# Designing a nanobody against a bacterial nucleotidyl transferase domain protein

The starting design is a 117-residue nanobody (VHH) for which the prediction finds no reliable way to sit on its target. That target is a bacterial polymerase nucleotidyl transferase domain-containing protein, or possibly one domain of it.

Target sequence: MDKKEILEAISRQKLYLHEKYHVKNIGVFGSVARDEQTENSDVDVLVEFESPIGFFEFVRMEDFLSGILRKKVDLVSRKALKSAMKDDVLKETIYV

Starting design: QVQLVESGGGLVQSGDSLRLSCTASGRISRILVAGWYRQAPGKRRELVADIFRETDIYYADSVKGRFTISRDNTKDTVYLQMNSLKPEDTAVYYCNALFLRDLEWYWGKGTQVTVSS

Structure prediction before any mutation:
């Protein structure tokens, strides 16, 4: 899947993600956002929630996205970004 | 294409039970997610329950302990058993499903559930 296909696949899930997981914003960063991905690259996904979710829900959301994209997804909450990485991640993130 | 058809809705009294069914037909493949949503007049559609990968079940807090979701893969059918119904459960109930082959969400047309006091 190329970047456009990844973004579209996630976009089609937005109602489900919002209703089940309280997702406010979701986007892609890392190698996919920079067009540097290979067939075996993980997909780095940044998420922001409207309200807190539990650890099990976060893991289930990551697993769901991996199933949709048929790739390993590394799901990252915006609130969990360390300050050293935050500016670079936010600058490159492509939101759906 | 894929078609989802709900059945089992109706008018009941508070405390009654109903069982909703949702059957998939057409060019179906393995279901990745199946679930039930509801929409009351003037409200947003809300997720009631779903099943992800046959074992990961979710229930909205408002229905926990009263509603049970299940699926029968041999009949391509998803069920919602609704017990101890309350007037606030009155809504149009929609099933939806995400199919593995095309990764598209499909929706049923909905079935009305009305619970009188």
């Amino acid at each position: 899947m190329d970047k456009k296909e990844i973004l579209e696949a996630i976009s089609r899930q937005k109602l489900y993600l919002h209703e089940k997981y309280h997702v406010k914003n979701i986007g892609v960063f890392g190698s996919v956002a920079r067009d540097e991905q290979t067939e075996n690259s993980d997909v780095d996904v940044l998420v922001e929630f409207e309200s807190p979710i539990g650890f099990f829900e976060f893991v289930r959301m990551e697993d769901f996205l991996s199933g949709i994209l048929r790739k390993k997804v590394d799901l990252v909450s915006r609130k969990a970004l360390k300050s050293a990485m935050k500016d670079d991640v936010l600058k490159e993130t492509i939101y759906v | 294409q894929v078609q989802l058809v709900e059945s089992g809705g109706g008018l009941v009294q508070s405390g009654d039970s109903l069982r909703l069914s949702c059957t998939a037909s057409g060019r179906i493949s393995r279901i990745l997610v199946a679930g039930w949503y509801r929409q009351a007049p003037g409200k947003r559609r809300e997720l009631v329950a779903d099943i992800f990968r046959e074992t990961d079940i979710y229930y909205a807090d408002s229905v926990k302990g009263r509603f049970t979701i299940s699926r029968d893969n041999t009949k391509d059918t998803v069920y919602l058993q609704m017990n101890s119904l309350k007037p606030e459960d009155t809504a149009v109930y929609y099933c939806n499903a995400l199919f593995l082959r095309d990764l598209e969400w499909y929706w049923g047309k909905g079935t009305q559930v009305t619970v009188s006091s």

However believable they seem, all structures and binding outcomes here are computed, not measured. Residues are numbered sequentially along each chain, not by an antibody scheme, and CDR1, CDR2 and CDR3 are the nanobody's variable loops. Each trial changes the best binder so far, called the reference, and is compared with it.

## Position 52 and the CDR3 side chains

Problem: Trial 1 makes Phe52Tyr in CDR2. What does adding a hydroxyl do?

Solution: The variant comes out far ahead in the prediction and becomes the reference. A definite pose appears, in which Tyr52 rests against target Phe64 and hydrogen-bonds to target Asp63. Phenylalanine offers the ring alone, so the hydroxyl probably helps fix the binder on this partly oily, partly charged helix.

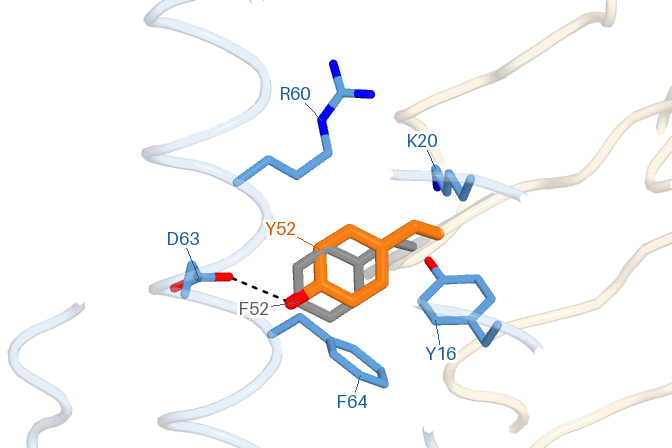
Phe52Tyr is shown with the old side chain in gray, the new one in orange, and target residues, including Asp63 and Phe64, in blue. Throughout, dashed lines are the polar contacts of just the one model drawn; the text counts only contacts that most of the models share.

Problem: Trial 2 combines Leu98Arg, Leu103Phe and Trp105Tyr in CDR3. How does it fare?

Solution: It falls far behind, with no dependable pose. In the reference, Leu98 lies against target Phe64 and Leu103 against target Ile68, while Trp105 meets target Tyr16 and hydrogen-bonds to target Gln13. Adding charge and reshaping these side chains may spoil a hydrophobic fit, but no single change can be blamed.

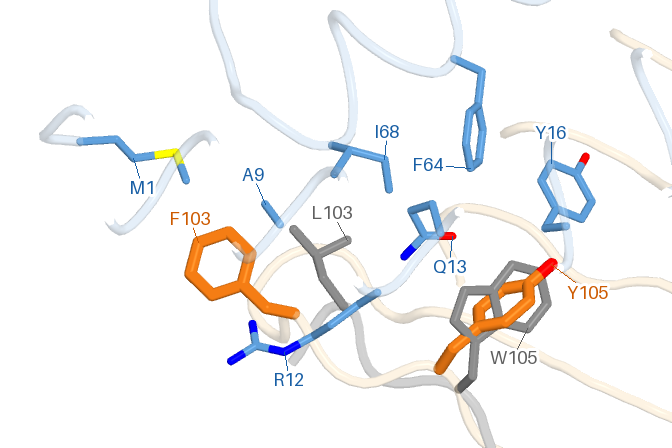
Leu103Phe and Trp105Tyr appear with target Gln13, Tyr16, Phe64 and Ile68.

Problem: What follows from Tyr52Trp in CDR2, the only change in trial 3?

Solution: The prediction puts it far behind and no longer places the binder reliably. Tryptophan is aromatic but bulkier, and it lacks the hydroxyl. It probably cannot reproduce tyrosine's fit against target Phe64 together with the bond to target Asp63.

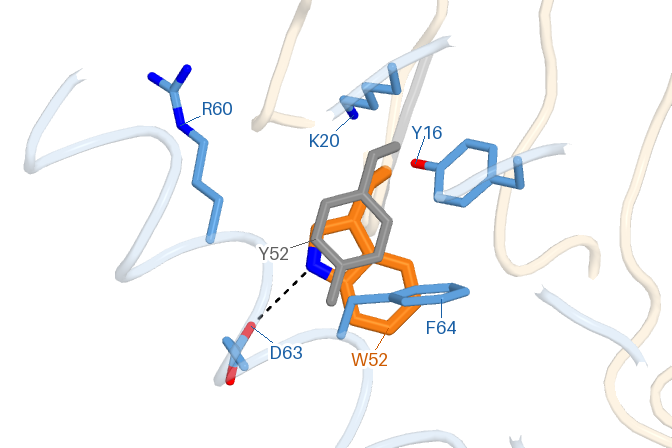
Tyr52Trp is drawn beside target Arg60, Asp63 and Phe64.

Problem: Trial 4 pairs Tyr52Arg with Arg53Ile in CDR2. Where does it land?

Solution: It lands far behind, and its pose is uncertain. The changes remove Tyr52's ring and hydrogen bond, along with Arg53's salt bridge to target Asp63. An arginine one position earlier does not appear to compensate, though the two effects cannot be separated.

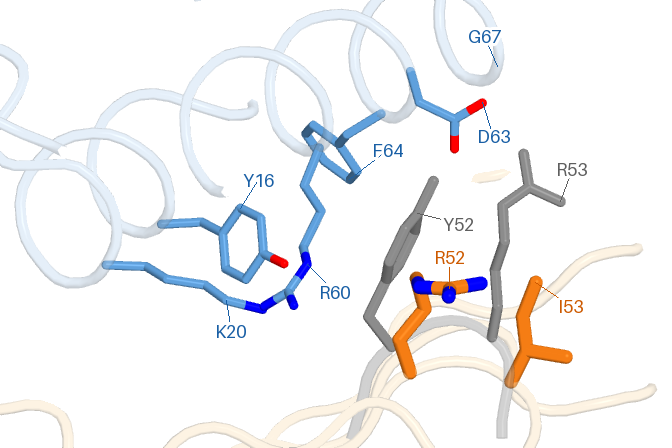
Tyr52Arg and Arg53Ile are laid onto the reference's pose near target Asp63 and Phe64.

Problem: How does Leu98Trp in CDR3 compare in trial 5?

Solution: This change alone leaves the design far behind, without a settled pose. Leu98 fits against target Phe64 in the reference. Since tryptophan is also hydrophobic, the likely difficulty is too little room for its rigid double ring.

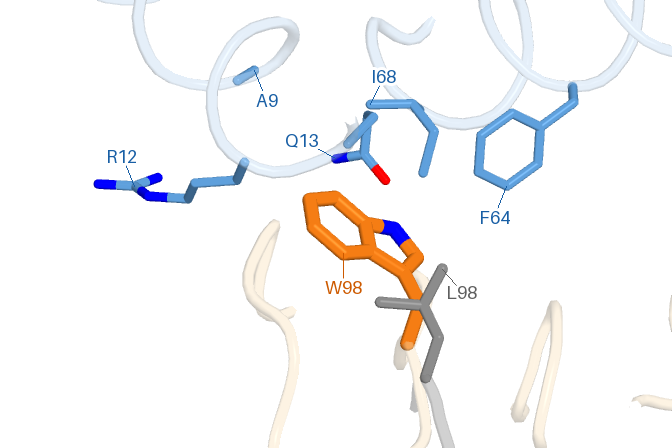
Leu98Trp is shown near target Gln13, Phe64 and Ile68.

## Across the three loops

Problem: Trial 6 makes Leu32Trp in CDR1. What does the same substitution do here?

Solution: It comes out about level and is not kept. Leu32 only grazes target Ile68, whereas Trp32 covers target Phe64, Gly67 and Ile68. Binder Asp56 also gains a salt bridge to target Arg60. The contacts do not explain why this broader interface brings no predicted gain.

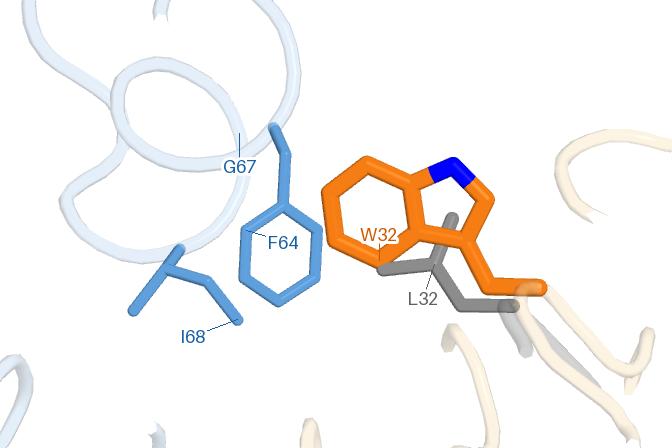
Leu32Trp appears beside target Phe64, Gly67 and Ile68.

Problem: Trial 7 joins Tyr58Gln in CDR2 to Leu98Ala and Trp105Arg in CDR3. What is the result?

Solution: The variant finishes far behind and cannot be placed with confidence. In the reference, Tyr58 leans on target Lys20, Leu98 on target Phe64 and Trp105 on target Tyr16. Losing so much nonpolar surface is a plausible cause, perhaps along with disturbing the bond to target Gln13.

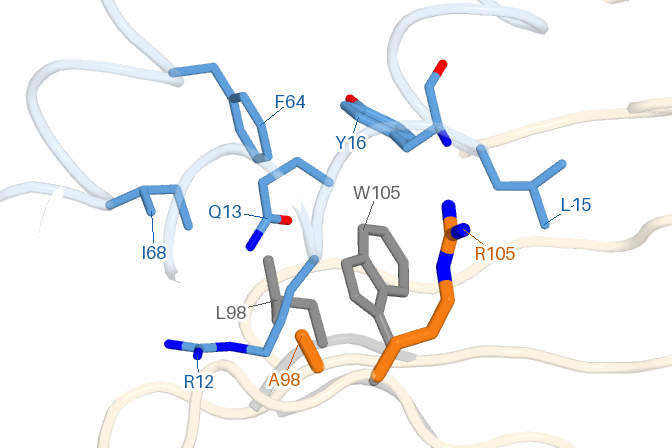
Trp105Arg and Leu98Ala are overlaid on the reference's pose with target Gln13, Tyr16 and Phe64.

Problem: Does Leu100Ile in CDR3 alter the picture in trial 8?

Solution: The prediction is about even, so the reference stays. Either residue hydrogen-bonds to target Arg70 through the backbone, which probably makes the branching of the side chain unimportant.

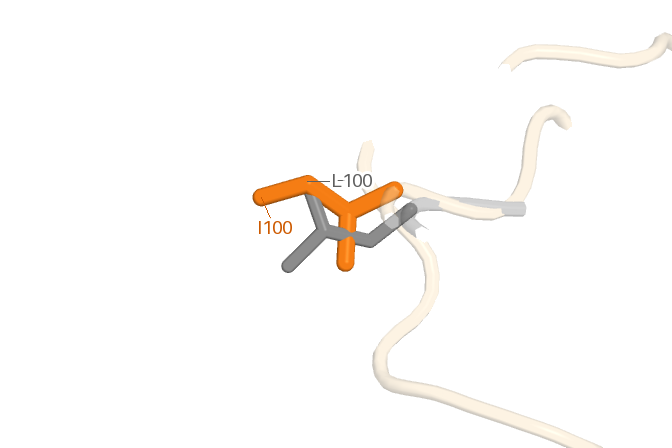
Leu100Ile is shown with no target residue close enough to draw.

Problem: Trial 9 makes Tyr58Glu in CDR2 and Leu103Gly in CDR3. How does the pair do?

Solution: It comes out far behind, and no trustworthy pose remains. The binder gives up the ring against target Lys20 and the leucine against target Ile68. Glycine may both leave a gap and loosen CDR3, but its share of the loss is unknown.

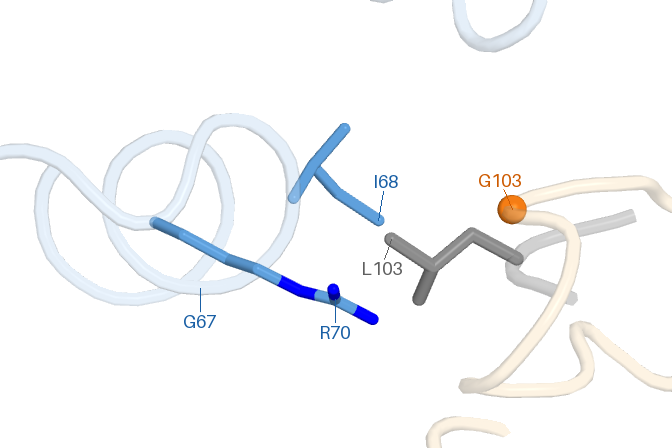
Leu103Gly is drawn with target Gly67, Ile68 and Arg70.

Problem: What happens in trial 10, with Asp50Val in CDR2?

Solution: The design drops far behind and loses its defined pose. Asp50 sits against target Lys20 and forms a salt bridge with it. Valine can neither balance that charge nor accept a side-chain hydrogen bond, which suggests that this pairing is an anchor.

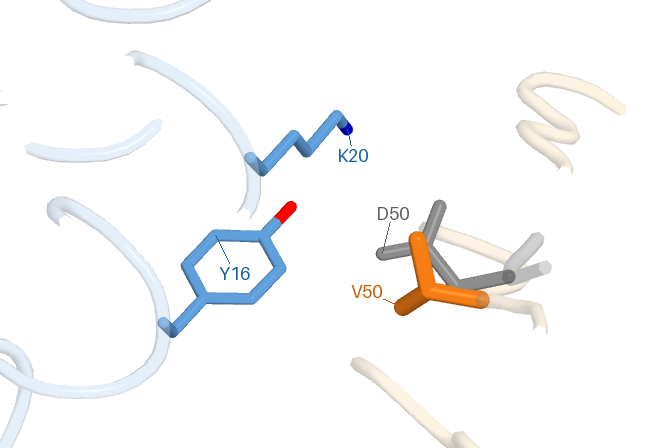
Asp50Val appears next to target Tyr16 and Lys20.

Problem: Trial 11 combines Leu32Trp in CDR1 with Arg53Gly and Tyr58Ser in CDR2. Where does it stand?

Solution: It comes out far ahead in the prediction, and all three changes join Tyr52 in the reference. Trp32 replaces a glancing touch on target Ile68 with packing across target Phe64, Gly67 and Ile68. Gly53 gives up the salt bridge to target Asp63 and has no lasting contact. Ser58 hydrogen-bonds to target Lys20, where tyrosine only packs.

Elsewhere, binder Asp56 gains a salt bridge to target Arg60 and binder Leu103 reaches target Arg70, while framework Arg44 loses its salt bridge to target Glu19. Because Leu32Trp alone is level in trial 6, the gain seems to need one or both CDR2 changes, possibly working with Trp32. Smaller residues may let that loop settle more comfortably.

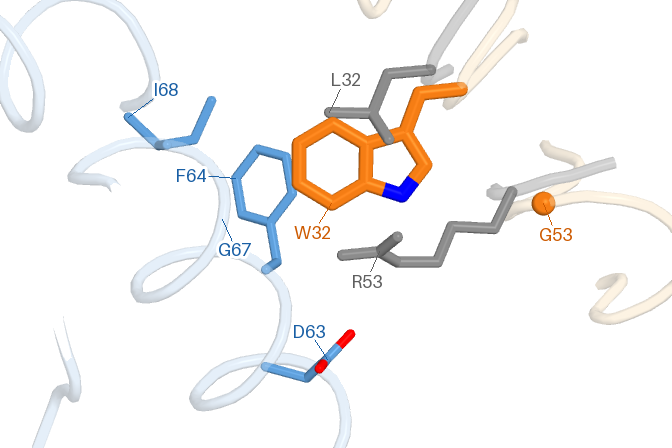
Leu32Trp and Arg53Gly are shown with target Asp63, Phe64, Gly67 and Ile68.

## The centre of CDR2 and the rim of the interface

Problem: Trial 12 makes Tyr52Trp in the updated CDR2. How does it do in this setting?

Solution: It trails far behind the reference. A pose survives, and Trp52 keeps the packing against target Arg60 and Phe64, but it merely presses on target Asp63 where tyrosine forms a hydrogen bond. Binder Leu103 also loses touch with target Arg70. This supports the inference that the hydroxyl matters.

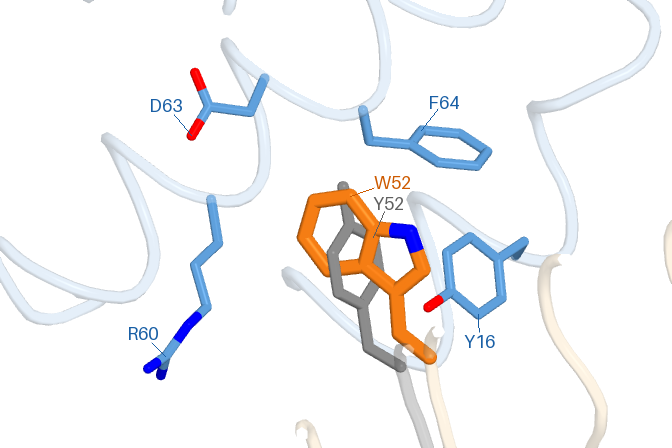
Tyr52Trp is drawn among target Tyr16, Arg60, Asp63 and Phe64.

Problem: What if Tyr52Trp comes with Leu100Arg and Asp102Glu in CDR3, as in trial 13?

Solution: The combination comes out behind. Trp52 again lacks the hydrogen bond to target Asp63. Binder position 100 only brushes target Arg70 before and after, and position 102 has no stable contact either way. The deficit is smaller than in trial 12, so the CDR3 changes may help, although their contacts do not show how.

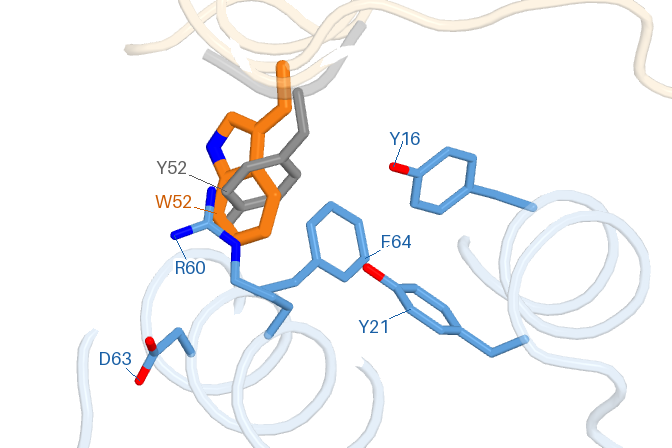
Tyr52Trp appears with target Tyr21, Arg60, Asp63 and Phe64.

Problem: Trial 14 makes Arg30Glu in CDR1 and Glu104Asp in CDR3. What is the effect?

Solution: The variant runs about level, and neither change is kept. Binder position 30 has no lasting contact with either charge, and position 104 goes from none to skimming target Arg12. Both seem peripheral. Binder Arg44 regains its salt bridge to target Glu19, with no evident net benefit.

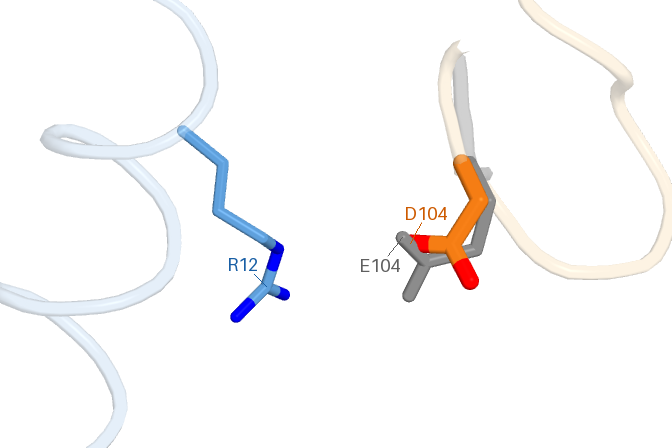
Glu104Asp is shown near target Arg12.

## Binder positions 56 and 33

Problem: How does Asp56Tyr in CDR2 fare in trial 15?

Solution: The prediction places it behind. Tyr56 still lies against target Arg60 but cannot form aspartate's salt bridge, and binder Leu103 slips off target Arg70. Packing alone seems a poor substitute for an opposite charge beside target Arg60.

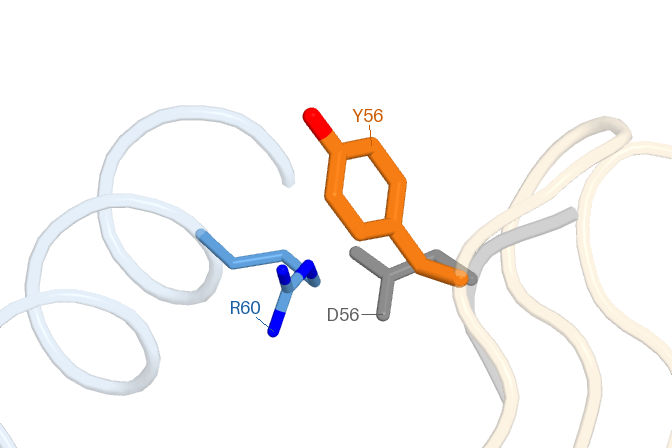
Asp56Tyr is drawn beside target Arg60.

Problem: Trial 16 pairs Val33Phe in CDR1 with Asp56Gln in CDR2. What comes of it?

Solution: The pair ends up far behind, with no clear pose. In the reference, Val33 nestles against target Tyr16 and Phe64. Phenylalanine may crowd those rings, while neutral glutamine forfeits the salt bridge to target Arg60. Either could contribute.

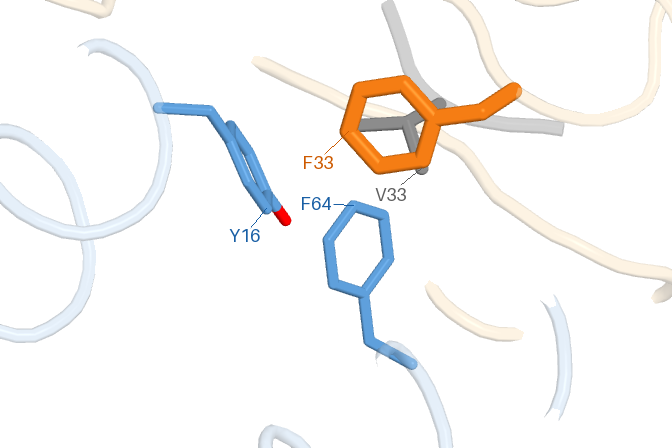
Val33Phe appears with target Tyr16 and Phe64.

Problem: What about Val33Met and Asp56Glu, at the same positions, in trial 17?

Solution: This variant also comes out far behind and lacks a reliable pose. Keeping a negative charge for target Arg60 is therefore not enough in this combination. Methionine may fit poorly where valine meets target Tyr16 and Phe64, or glutamate may be too long.

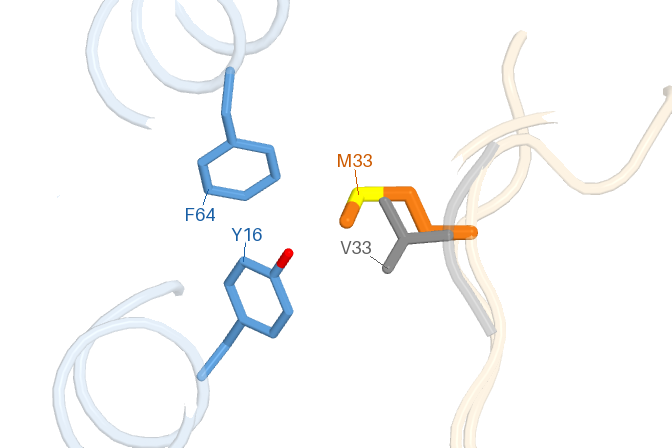
Val33Met is shown beside target Tyr16 and Phe64.

## The middle of CDR3

Problem: Trial 18 makes Phe99Tyr and Leu100Arg in CDR3. How does it compare?

Solution: It comes out ahead in the prediction, and both changes are kept. Neither residue at position 99 holds a contact with the target, and Arg100, like Leu100, only grazes target Arg70. The contacts leave the gain unexplained. More polar side chains may suit an exposed stretch of loop, but neither change is tested alone.

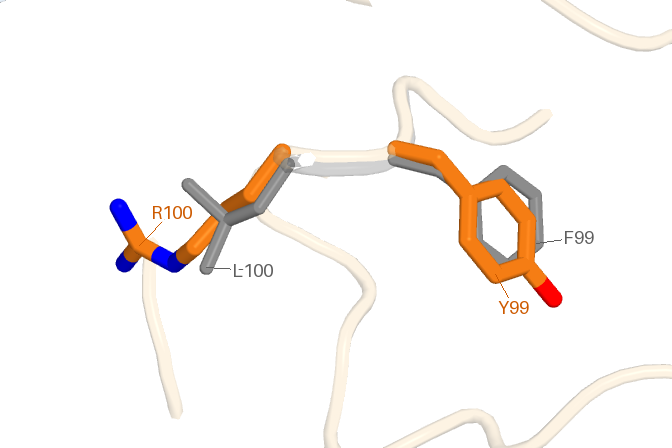
Leu100Arg and Phe99Tyr are shown with no target residue near enough to include.

## The whole interface

The best design overall comes from trial 18 and stands far ahead of the start in the prediction, with a confidently modelled interface. It carries Leu32Trp, Phe52Tyr, Arg53Gly, Tyr58Ser, Phe99Tyr and Leu100Arg.

Final design: QVQLVESGGGLVQSGDSLRLSCTASGRISRIWVAGWYRQAPGKRRELVADIYGETDISYADSVKGRFTISRDNTKDTVYLQMNSLKPEDTAVYYCNALYRRDLEWYWGKGTQVTVSS

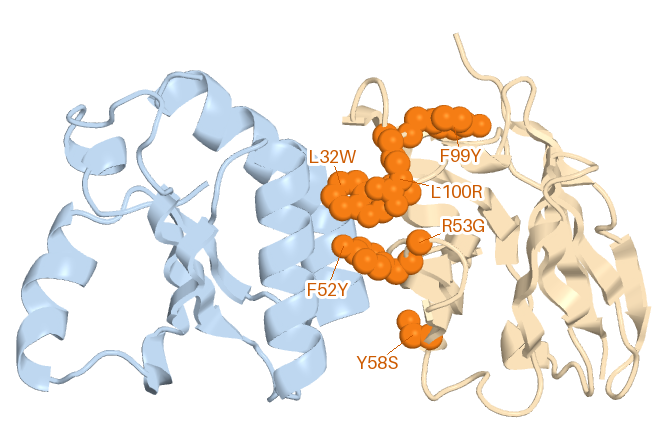
The final complex shows the target in pale blue and the binder in pale orange, with side chains that differ from the start as orange spheres.

The predictions favor a closely fitted hydrophobic surface over the target's helices. Binder Trp32, Leu98 and Leu103 cover the patch around target Phe64 and Ile68. Binder Val33 and Trp105 meet target Tyr16, with Trp105 also bonding to target Gln13. The framework extends the interface through Tyr37, Arg44, Leu47 and Trp107, along target Leu15 and His18 to Lys20, and binder Arg101 adds a backbone hydrogen bond to target Arg70.

In CDR2, the predictions favor specific polar partners: tyrosine at 52 for target Asp63 and Phe64, aspartate at 50 for target Lys20 and Tyr16, and aspartate at 56 for target Arg60. Binder Gly53 and Ser58 are favored as a set with Trp32, and Tyr99 and Arg100 as a pair.

For predicted binding, the clearest changes to avoid are replacing Tyr52, removing the charge at 50 or 56, and putting a bulky ring at 98. Enlarging Val33 or replacing Leu103 or Trp105 also looks unfavorable, though that evidence comes only from combined changes.